Computed effects of single replacements in a nanobody directed at an ACT domain-containing protein

The target is an ACT domain-containing protein from Streptosporangiales, possibly one domain of a longer chain; the binder is a nanobody (VHH). Residues are numbered sequentially along each chain as shown, not by an antibody scheme.

Target sequence: MLAGRLDVAARLERRARSVRGRPGVTVPPPRVMILADASRTATVIEVRAHDRPGLLWRVGQALGSCGLQVRAAQVDTLGAEAVDVFYVVDEEGLPLEDPAALAAVREEVLAALR

Starting nanobody sequence: QVQLQESGGGLVQAGGSLRLSCAVSGSSVSSYTMGWYRQAPGKQREFVASIDRDGYTLYRDSVKGRFTISRDNAKNTVYLQMNSLKPEDTAVYYCNARQRNPDRPGAFKHYWGQGTQVTVSS

Co-folded model of the target and the binder:
């Protein structure tokens, strides 16, 4: 839960309501990657998963459960696959650099995509 | 219920290599995010590397390019290949299994081995 911290969360909720899954399309399993050199001011997380209603909300909630704030998100679709890139910071507004914490965040986001 | 047993530690000269093993019993290695941590005398335990259930790996910056974590599901074992060892790599190395709590997102349970000593002499 993003606890109403960012206008981005509200935009993600609106987008999730408008997205509709495409029946009959086979997609790869969900993937979550940390893009280590993509930003100096935020941690960048790329999510690839089946494009379905509520996907952005589920990812946002997972990030919030890890104490992260979403500063920006780039939302795209490639065929039936959503390709979303999240720019996140901790509660102090800093990127998450601890690899153990990054591994935990990745695991929570993956769980939300299942 | 999961149990972890490290082996492969020892004394090695700087520039040398060691391969640590972590035998997992009581559960499948593929059910966890597996990792290696280390602790030098007088310092806090620090993250070294992890491999999650889908094979994604993360490394402490100071070991990137020198250390490789891997998993063999058939042998139920996790490895840490350590190359180009430096005296500052001297520590007790611990195998770790991390389990997500589905009822409490953000909460994790950790299981630890007893540790294996790695000593790098100059």
């Amino acid at each position: 839960m993003l606890a109403g911290r960012l206008d981005v969360a509200a935009r993600l909720e609106r987008r999730a309501r408008s997205v509709r899954g495409r029946p009959g399309v086979t997609v790869p399993p969900p993937r979550v990657m940390i893009l280590a050199d993509a930003s100096r001011t935020a941690t960048v997380i790329e999510v690839r998963a089946h494009d379905r209603p509520g996907l952005l909300w589920r990812v946002g909630q997972a990030l919030g459960s890890c104490g992260l704030q979403v500063r920006a998100a780039q939302v795209d679709t490639l065929g039936a696959e959503a390709v979303d890139v999240f720019y996140v910071v901790d509660e102090e507004g800093l990127p998450l650099e601890d690899p153990a914490a990054l591994a935990a965040v990745r695991e929570e986001v993956l769980a939300a995509l299942r | 219920q999961v149990q972890l047993q490290e082996s492969g530690g020892g004394l090695v000269q700087a520039g040398g290599s060691l391969r640590l093993s972590c035998a997992v019993s009581g559960s499948s290695v593929s059910s966890y995010t597996m990792g290696w941590y280390r602790q030098a005398p007088g310092k806090q335990r620090e993250f070294v590397a992890s491999i999650d259930r889908d094979g994604y790996t993360l490394y402490r910056d100071s070991v990137k390019g020198r250390f490789t974590i891997s998993r063999d599901n058939a042998k139920n074992t996790v490895y840490l290949q350590m190359n180009s060892l430096k005296p500052e790599d001297t520590a007790v190395y611990y195998c770790n299994a991390r389990q997500r709590n589905p009822d409490r997102p953000g909460a994790f349970k950790h299981y630890w081995g007893q540790g294996t000593q790695v000593t790098v002499s100059s």

All structures and all effects on binding described here are the output of a structure prediction model; none has been measured in a laboratory.

1. The first design carries the replacement Q99L in CDR3 of the starting nanobody, which serves as the first template. Q99 has no steady contact with the target. Predicted affinity rises, and Q99L is carried forward into the template. L99 has no steady target contact either, so the interface does not explain the gain. An effect within the binder, such as a better-settled loop, is possible but is not shown by the contacts.

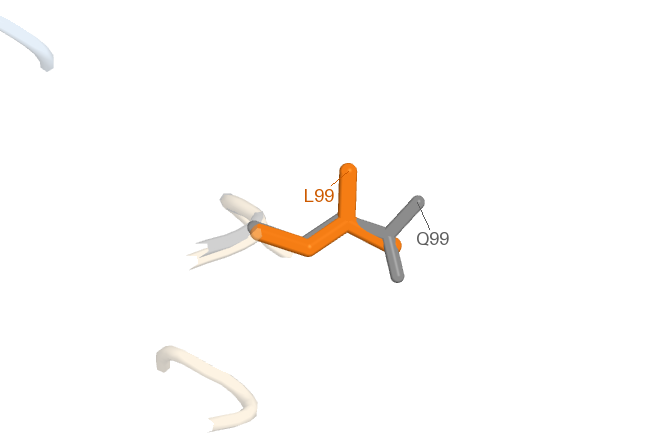
Close-up of Q99L, with the old side chain in gray and the new one in orange; target residues would be blue, but none is close enough to be drawn. These views use one predicted model apiece and draw its polar contacts as dashes; the text goes by what most predictions agree on, which may be fewer bonds.

2. The next design tests P105L, also in CDR3. In the template, P105 makes only marginal contact with target residues S65 and E108. Computed binding goes down by a large margin, and the template is unchanged. The model settles on no reliable placement for this variant, so no new contacts can be read. Proline is unusually rigid, and its loss may let the loop adopt other shapes.

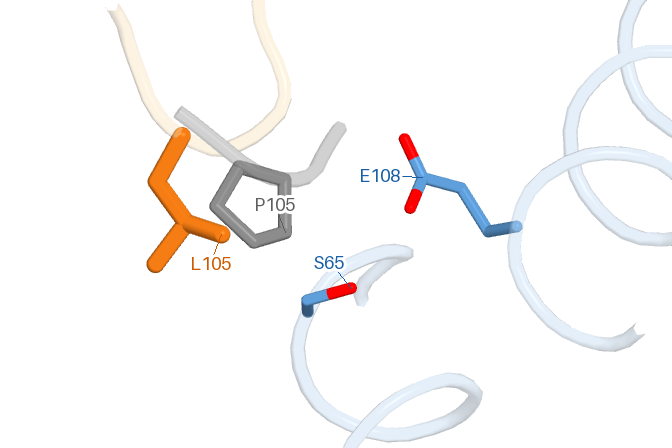
Close-up of P105L, the variant laid onto the earlier design's pose, with target residues S65 and E108.

3. D52N replaces a CDR2 aspartate that forms a salt bridge with target residue R106. The design falls far behind the template in the prediction and is not kept. Its pose is too uncertain to interpret. Asparagine is close to aspartate in size but carries no charge, so the likely cost is the loss of the ionic attraction to R106.

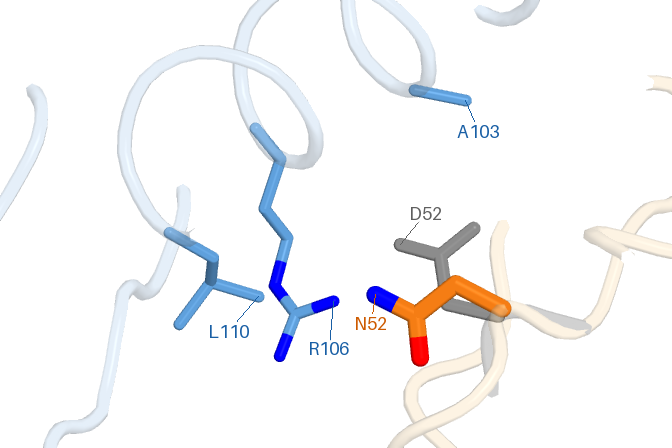
Close-up of D52N, the variant laid onto the earlier design's pose, with target residues A103, R106 and L110.

4. P105Y returns to the CDR3 proline, whose contacts with target residues S65 and E108 are slight, and puts a large aromatic side chain there. The replacement is predicted to be strongly harmful, and the template stands. Again the model gives no dependable arrangement of the two chains. As with leucine at this position, losing proline's rigidity is a plausible cause; the added bulk may also matter.

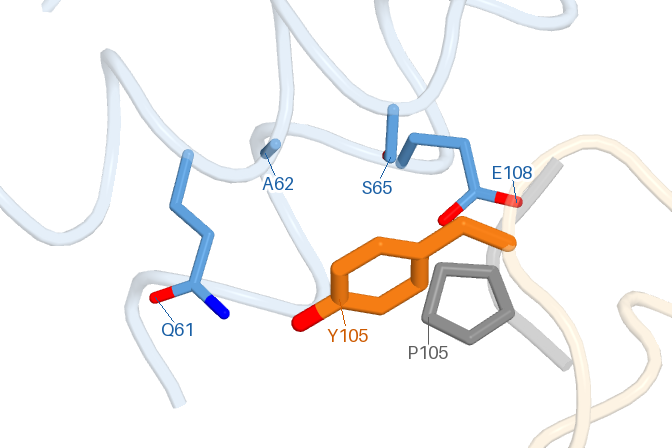
Close-up of P105Y, with target residues Q61, A62, S65 and E108.

5. L58A trims a CDR2 leucine that rests against target residues L102 and A103. Predicted binding is much weaker, so L58 stays in the template. The variant's position on the target cannot be assigned with confidence. Alanine is still nonpolar but much smaller, and it probably leaves too little hydrophobic surface to cover this part of the target helix.

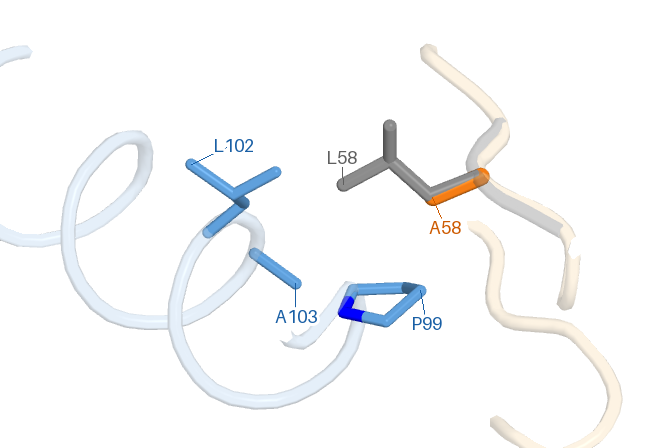
Close-up of L58A, the variant laid onto the earlier design's pose, with target residues P99, L102 and A103.

6. S50N enlarges a small polar residue in CDR2. S50 just reaches target residue A103. Predicted affinity falls steeply, and the replacement is dropped. No trustworthy pose emerges, so the cause cannot be traced to a particular contact. Asparagine is bulkier than serine, and crowding near A103 is one possible explanation.

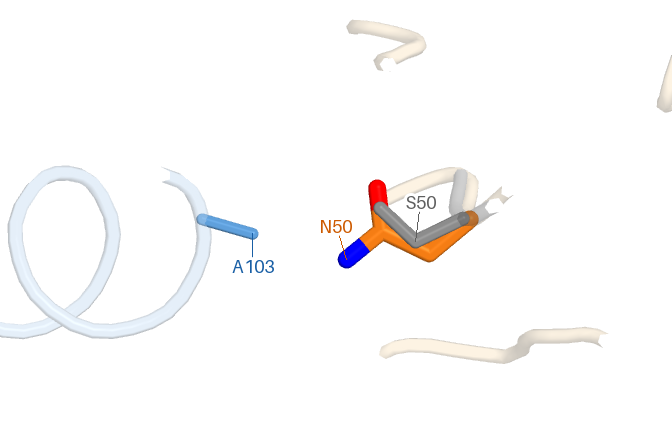
Close-up of S50N, with target residue A103.

7. T33I changes a CDR1 threonine that hydrogen-bonds to target residue E107. The design comes out far ahead in the prediction, and I33 joins L99 in the template. I33 gives up the hydrogen bond and instead lies against A103 and E107. Nearby, binder residue L58 gains contact with P99, while R98 moves its hydrogen bond from the backbone of A103 to that of A100 and leaves the surfaces of A103 and A104. The likely benefit is greater hydrophobic contact, especially with A103.

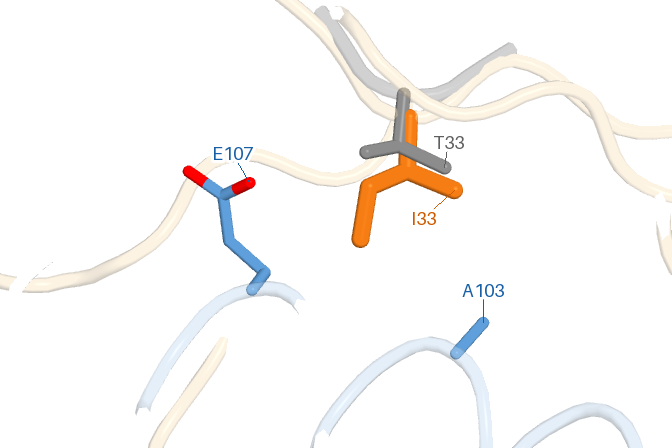
Close-up of T33I, with target residues A103 and E107.

8. R53I acts on a CDR2 arginine that, in the current template, forms a salt bridge with target residue E107 while sitting near the like-charged R114. Computed binding drops sharply, and R53 is retained. The binder shifts on the target, and I53 has no steady contact there. Isoleucine's side chain can neither pair with a charge nor form a hydrogen bond, which probably suits these charged surroundings poorly.

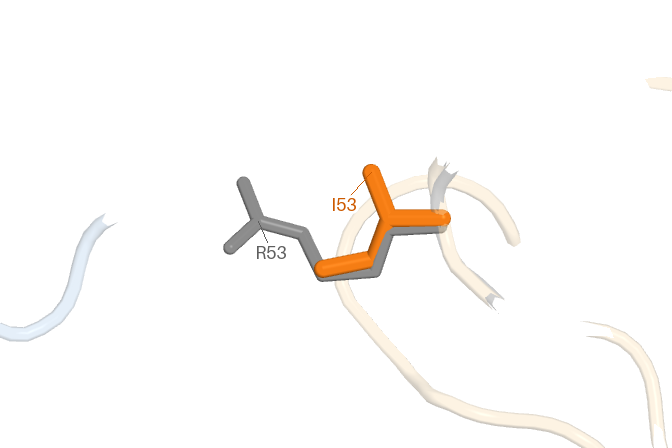
Close-up of R53I, the old binder laid onto the new pose; no target residue is close enough to be drawn.

9. D52N is tried again, now in the template that contains I33. D52 still holds its salt bridge with target residue R106. The replacement is once more predicted to be very harmful, and D52 remains. The model again fails to commit to a pose. The improved template does not compensate for the change, which is consistent with a real need for negative charge opposite R106.

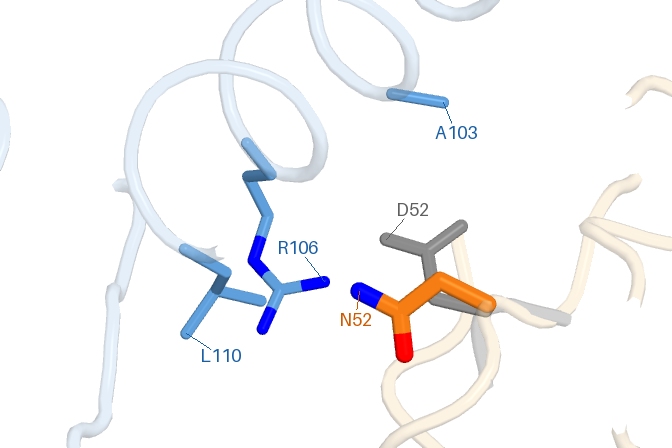
Close-up of D52N, the variant laid onto the earlier design's pose, with target residues A103, R106 and L110.

10. R98V removes a CDR3 arginine whose side chain hydrogen-bonds to the backbone of target residue A100 and also lies against that residue. The design ranks far behind the template in predicted binding, so R98 is kept. The variant yields no interpretable interface. Valine is shorter, uncharged and unable to hydrogen-bond through its side chain, so the lost bond to A100 is a reasonable suspect.

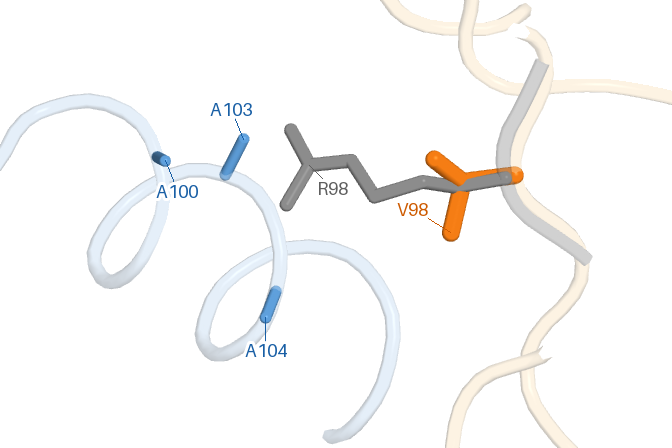
Close-up of R98V, the variant laid onto the earlier design's pose, with target residues A100, A103 and A104.

11. Y56R replaces a CDR2 tyrosine that contacts target residues M33, I34 and R106 and whose side chain hydrogen-bonds to the backbone of I34. Predicted binding is weaker, and the template keeps Y56. The binder takes up a different pose in which R56 has no steady target contact. Arginine lacks the aromatic ring and would bring a second positive charge towards R106, so repulsion may contribute.

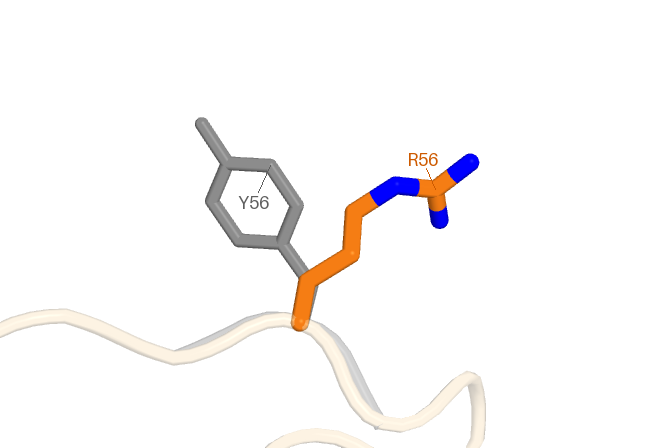
Close-up of Y56R, the old binder laid onto the new pose; no target residue is close enough to be drawn.

12. L58M makes a conservative change in CDR2, where L58 now touches target residues P99, L102 and A103. The replacement is predicted to be harmless: affinity is about the same, and the template is left as it was. M58 keeps P99 and L102 but loses A103, and binder residue Y56 loses its contact with I34. Methionine is similar to leucine in size and hydrophobicity, which probably explains the near-even result.

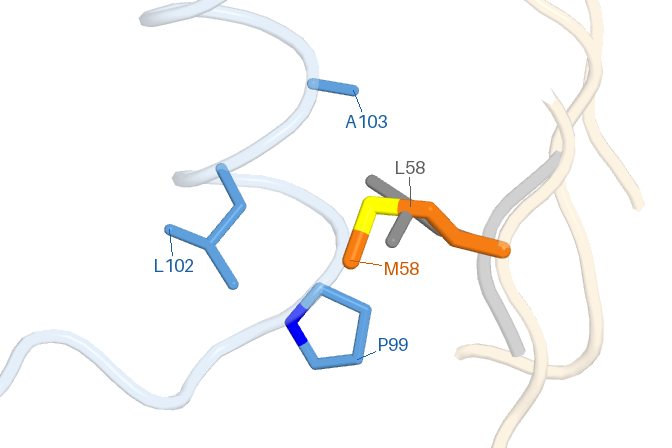
Close-up of L58M, with target residues P99, L102 and A103.

13. L58F places an aromatic ring at the same position, again starting from contacts with target residues P99, L102 and A103. The replacement is predicted to be helpful, and F58 enters the template alongside L99 and I33. F58 keeps all three contacts and adds I34 and R106, although Y56 no longer touches I34. The larger ring probably covers more of the target's surface than leucine can.

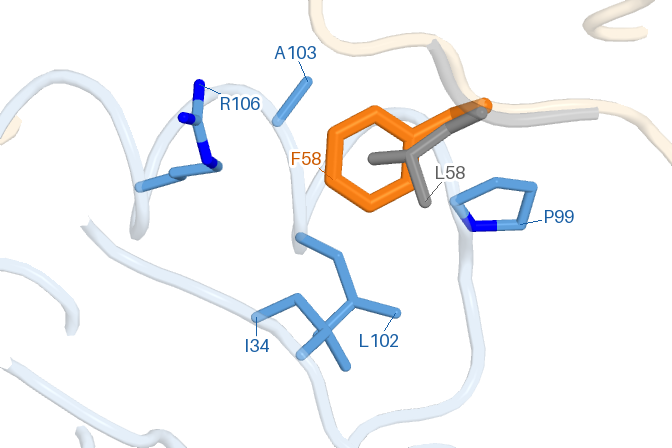
Close-up of L58F, with target residues I34, P99, L102, A103 and R106.

14. F58I exchanges the new phenylalanine for a smaller, branched side chain. F58 spans target residues I34, P99, L102, A103 and R106. The variant comes out behind in the prediction, and F58 stays. I58 still meets P99, L102 and A103 but no longer reaches I34 or R106. The lost reach offers a simple explanation, since isoleucine is hydrophobic too but has less surface to offer.

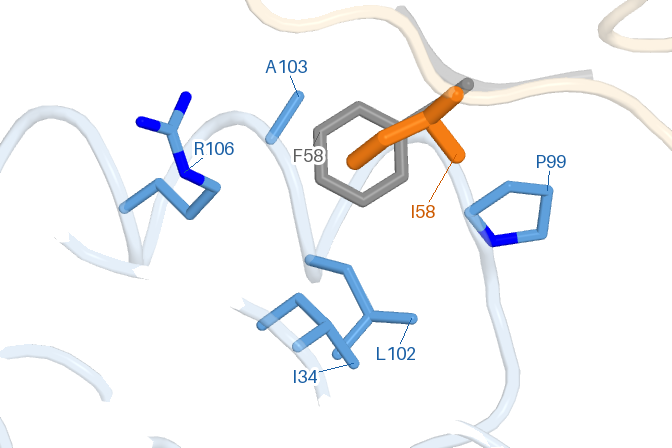
Close-up of F58I, with target residues I34, P99, L102, A103 and R106.

15. R53G strips the side chain from the CDR2 position where R53 pairs with target residue E107 and sits near R114. Predicted affinity falls heavily, and R53 remains in the template. The binder adopts a different pose, with G53 out of steady contact. Glycine has no side chain with which to replace the salt bridge, and its added backbone flexibility may also disturb the loop.

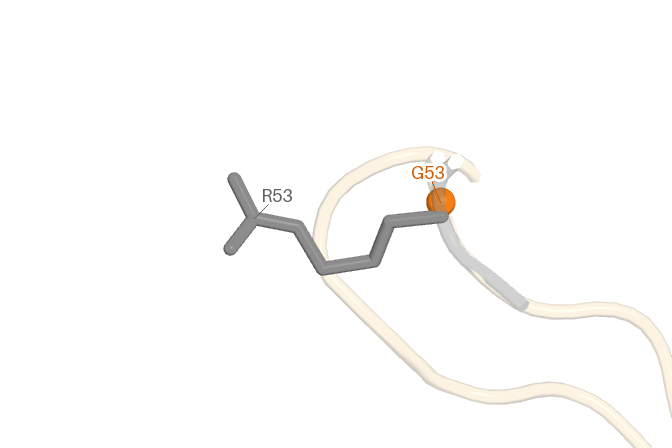
Close-up of R53G, the old binder laid onto the new pose; no target residue is close enough to be drawn.

16. R53S puts a short polar side chain at the same position, again giving up the salt bridge with target residue E107 and the like-charge proximity to R114. Computed binding is essentially level with the template, which is not updated. S53 hydrogen-bonds to E107 and R114 through its side chain, and to E107 through its backbone as well. Binder residue D54 gains contact with L110, while D52 now lies near the like-charged E107. The new hydrogen bonds may offset the lost ionic pair.

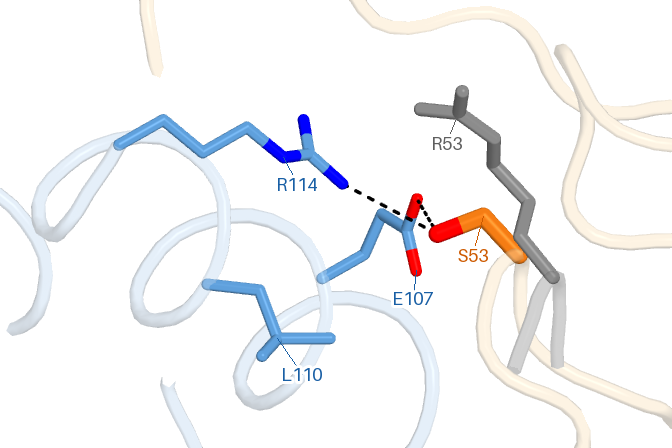
Close-up of R53S, with target residues E107, L110 and R114.

17. D52E keeps the negative charge in CDR2 but lengthens the side chain that forms the salt bridge with target residue R106. Predicted binding is far weaker, and D52 stays. The pose is different: E52 no longer pairs with R106 and instead lies near D98, another negative charge. Charge alone therefore seems insufficient here, and the extra length is probably poorly tolerated.

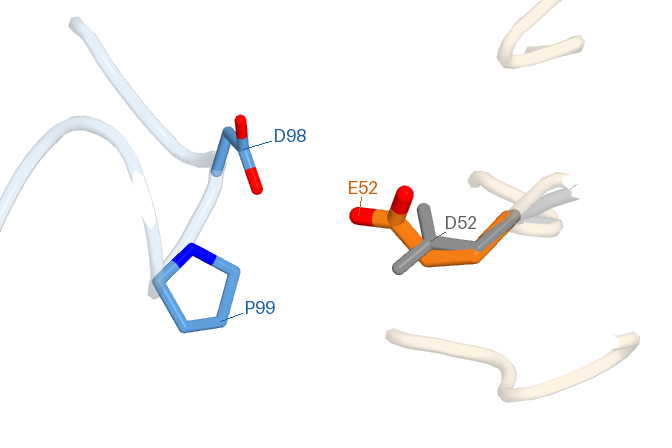
Close-up of D52E, the old binder laid onto the new pose, with target residues D98 and P99.

18. G106Y adds a large aromatic side chain to a CDR3 glycine whose backbone hydrogen-bonds to target residue E108. The design trails the template by a wide margin in the prediction, and G106 is kept. No pose can be assigned with confidence. Tyrosine's bulk may prevent the close backbone approach that glycine allows.

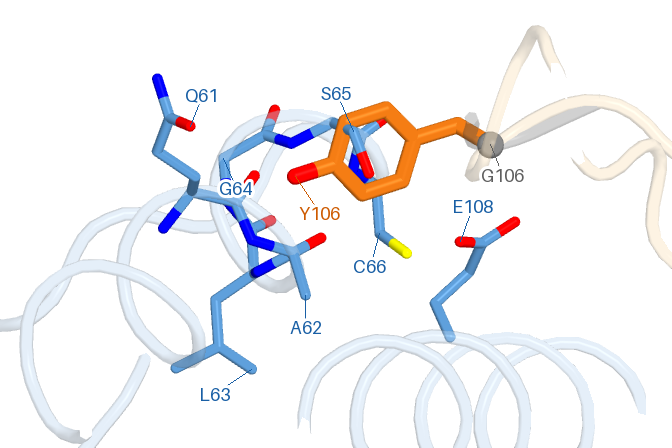
Close-up of G106Y, the variant laid onto the earlier design's pose, with target residues Q61, A62, L63, G64, S65, C66 and E108.

19. G106I tests a smaller but branched side chain at the same glycine, where the backbone bond to target residue E108 is again at stake. The replacement is predicted to be severely harmful, and the template does not change. The model offers no firm placement. Isoleucine also adds bulk and limits backbone flexibility, so either effect could be responsible.

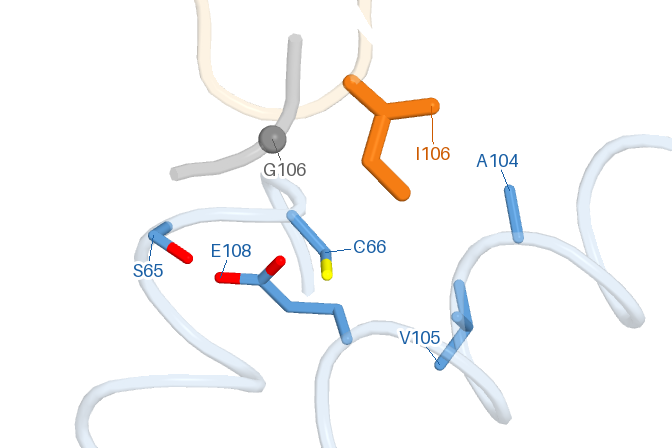
Close-up of G106I, with target residues S65, C66, A104, V105 and E108.

The best design overall is the one from paragraph 13, which combines Q99L, T33I and L58F. Its predicted affinity is far above that of the starting nanobody, and its modelled interface is confident.

Final nanobody sequence: QVQLQESGGGLVQAGGSLRLSCAVSGSSVSSYIMGWYRQAPGKQREFVASIDRDGYTFYRDSVKGRFTISRDNAKNTVYLQMNSLKPEDTAVYYCNARLRNPDRPGAFKHYWGQGTQVTVSS

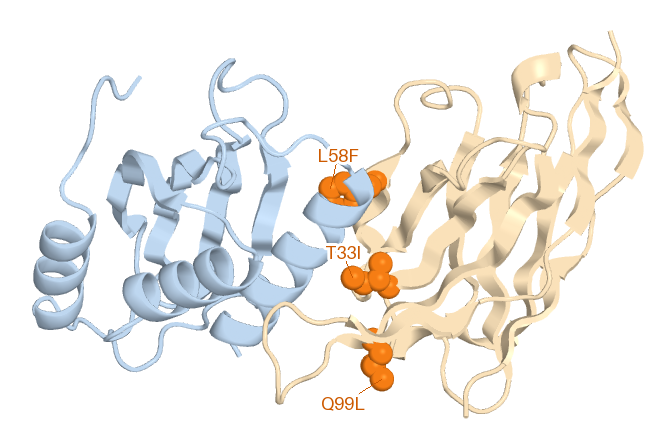
The whole final complex, with the target in pale blue, the binder in pale orange, and the side chains that differ from the start as orange spheres.

The predictions favor a binder that covers the target's helical surface around P99 to A111 with hydrophobic side chains and surrounds it with well-placed polar and charged ones. Position 33 favors isoleucine over threonine, against A103 and E107. Position 58 needs hydrophobic bulk: phenylalanine does best, leucine and methionine are about equal, isoleucine falls behind phenylalanine, and alanine is too small. Position 52 calls for aspartate opposite R106, as both the uncharged asparagine and the longer glutamate fare badly. Position 53, between E107 and R114, accepts arginine or serine but not isoleucine or glycine, which suggests a side chain able to form polar interactions.

Tyrosine at 56 is preferred to arginine, and arginine at 98 to valine. In CDR3, P105 and G106 are best left alone, since both replacements tried at each are strongly unfavorable. S50 also tolerates asparagine poorly. Leucine at 99 helps for reasons the contacts do not reveal. F47, D54, R100 and F108 also contact the target in the final model, but no replacement tests them, so their importance remains an inference from the structure. The main things to avoid are lost or misplaced charge near R106, a hydrophobic or absent side chain at 53, and added bulk at G106.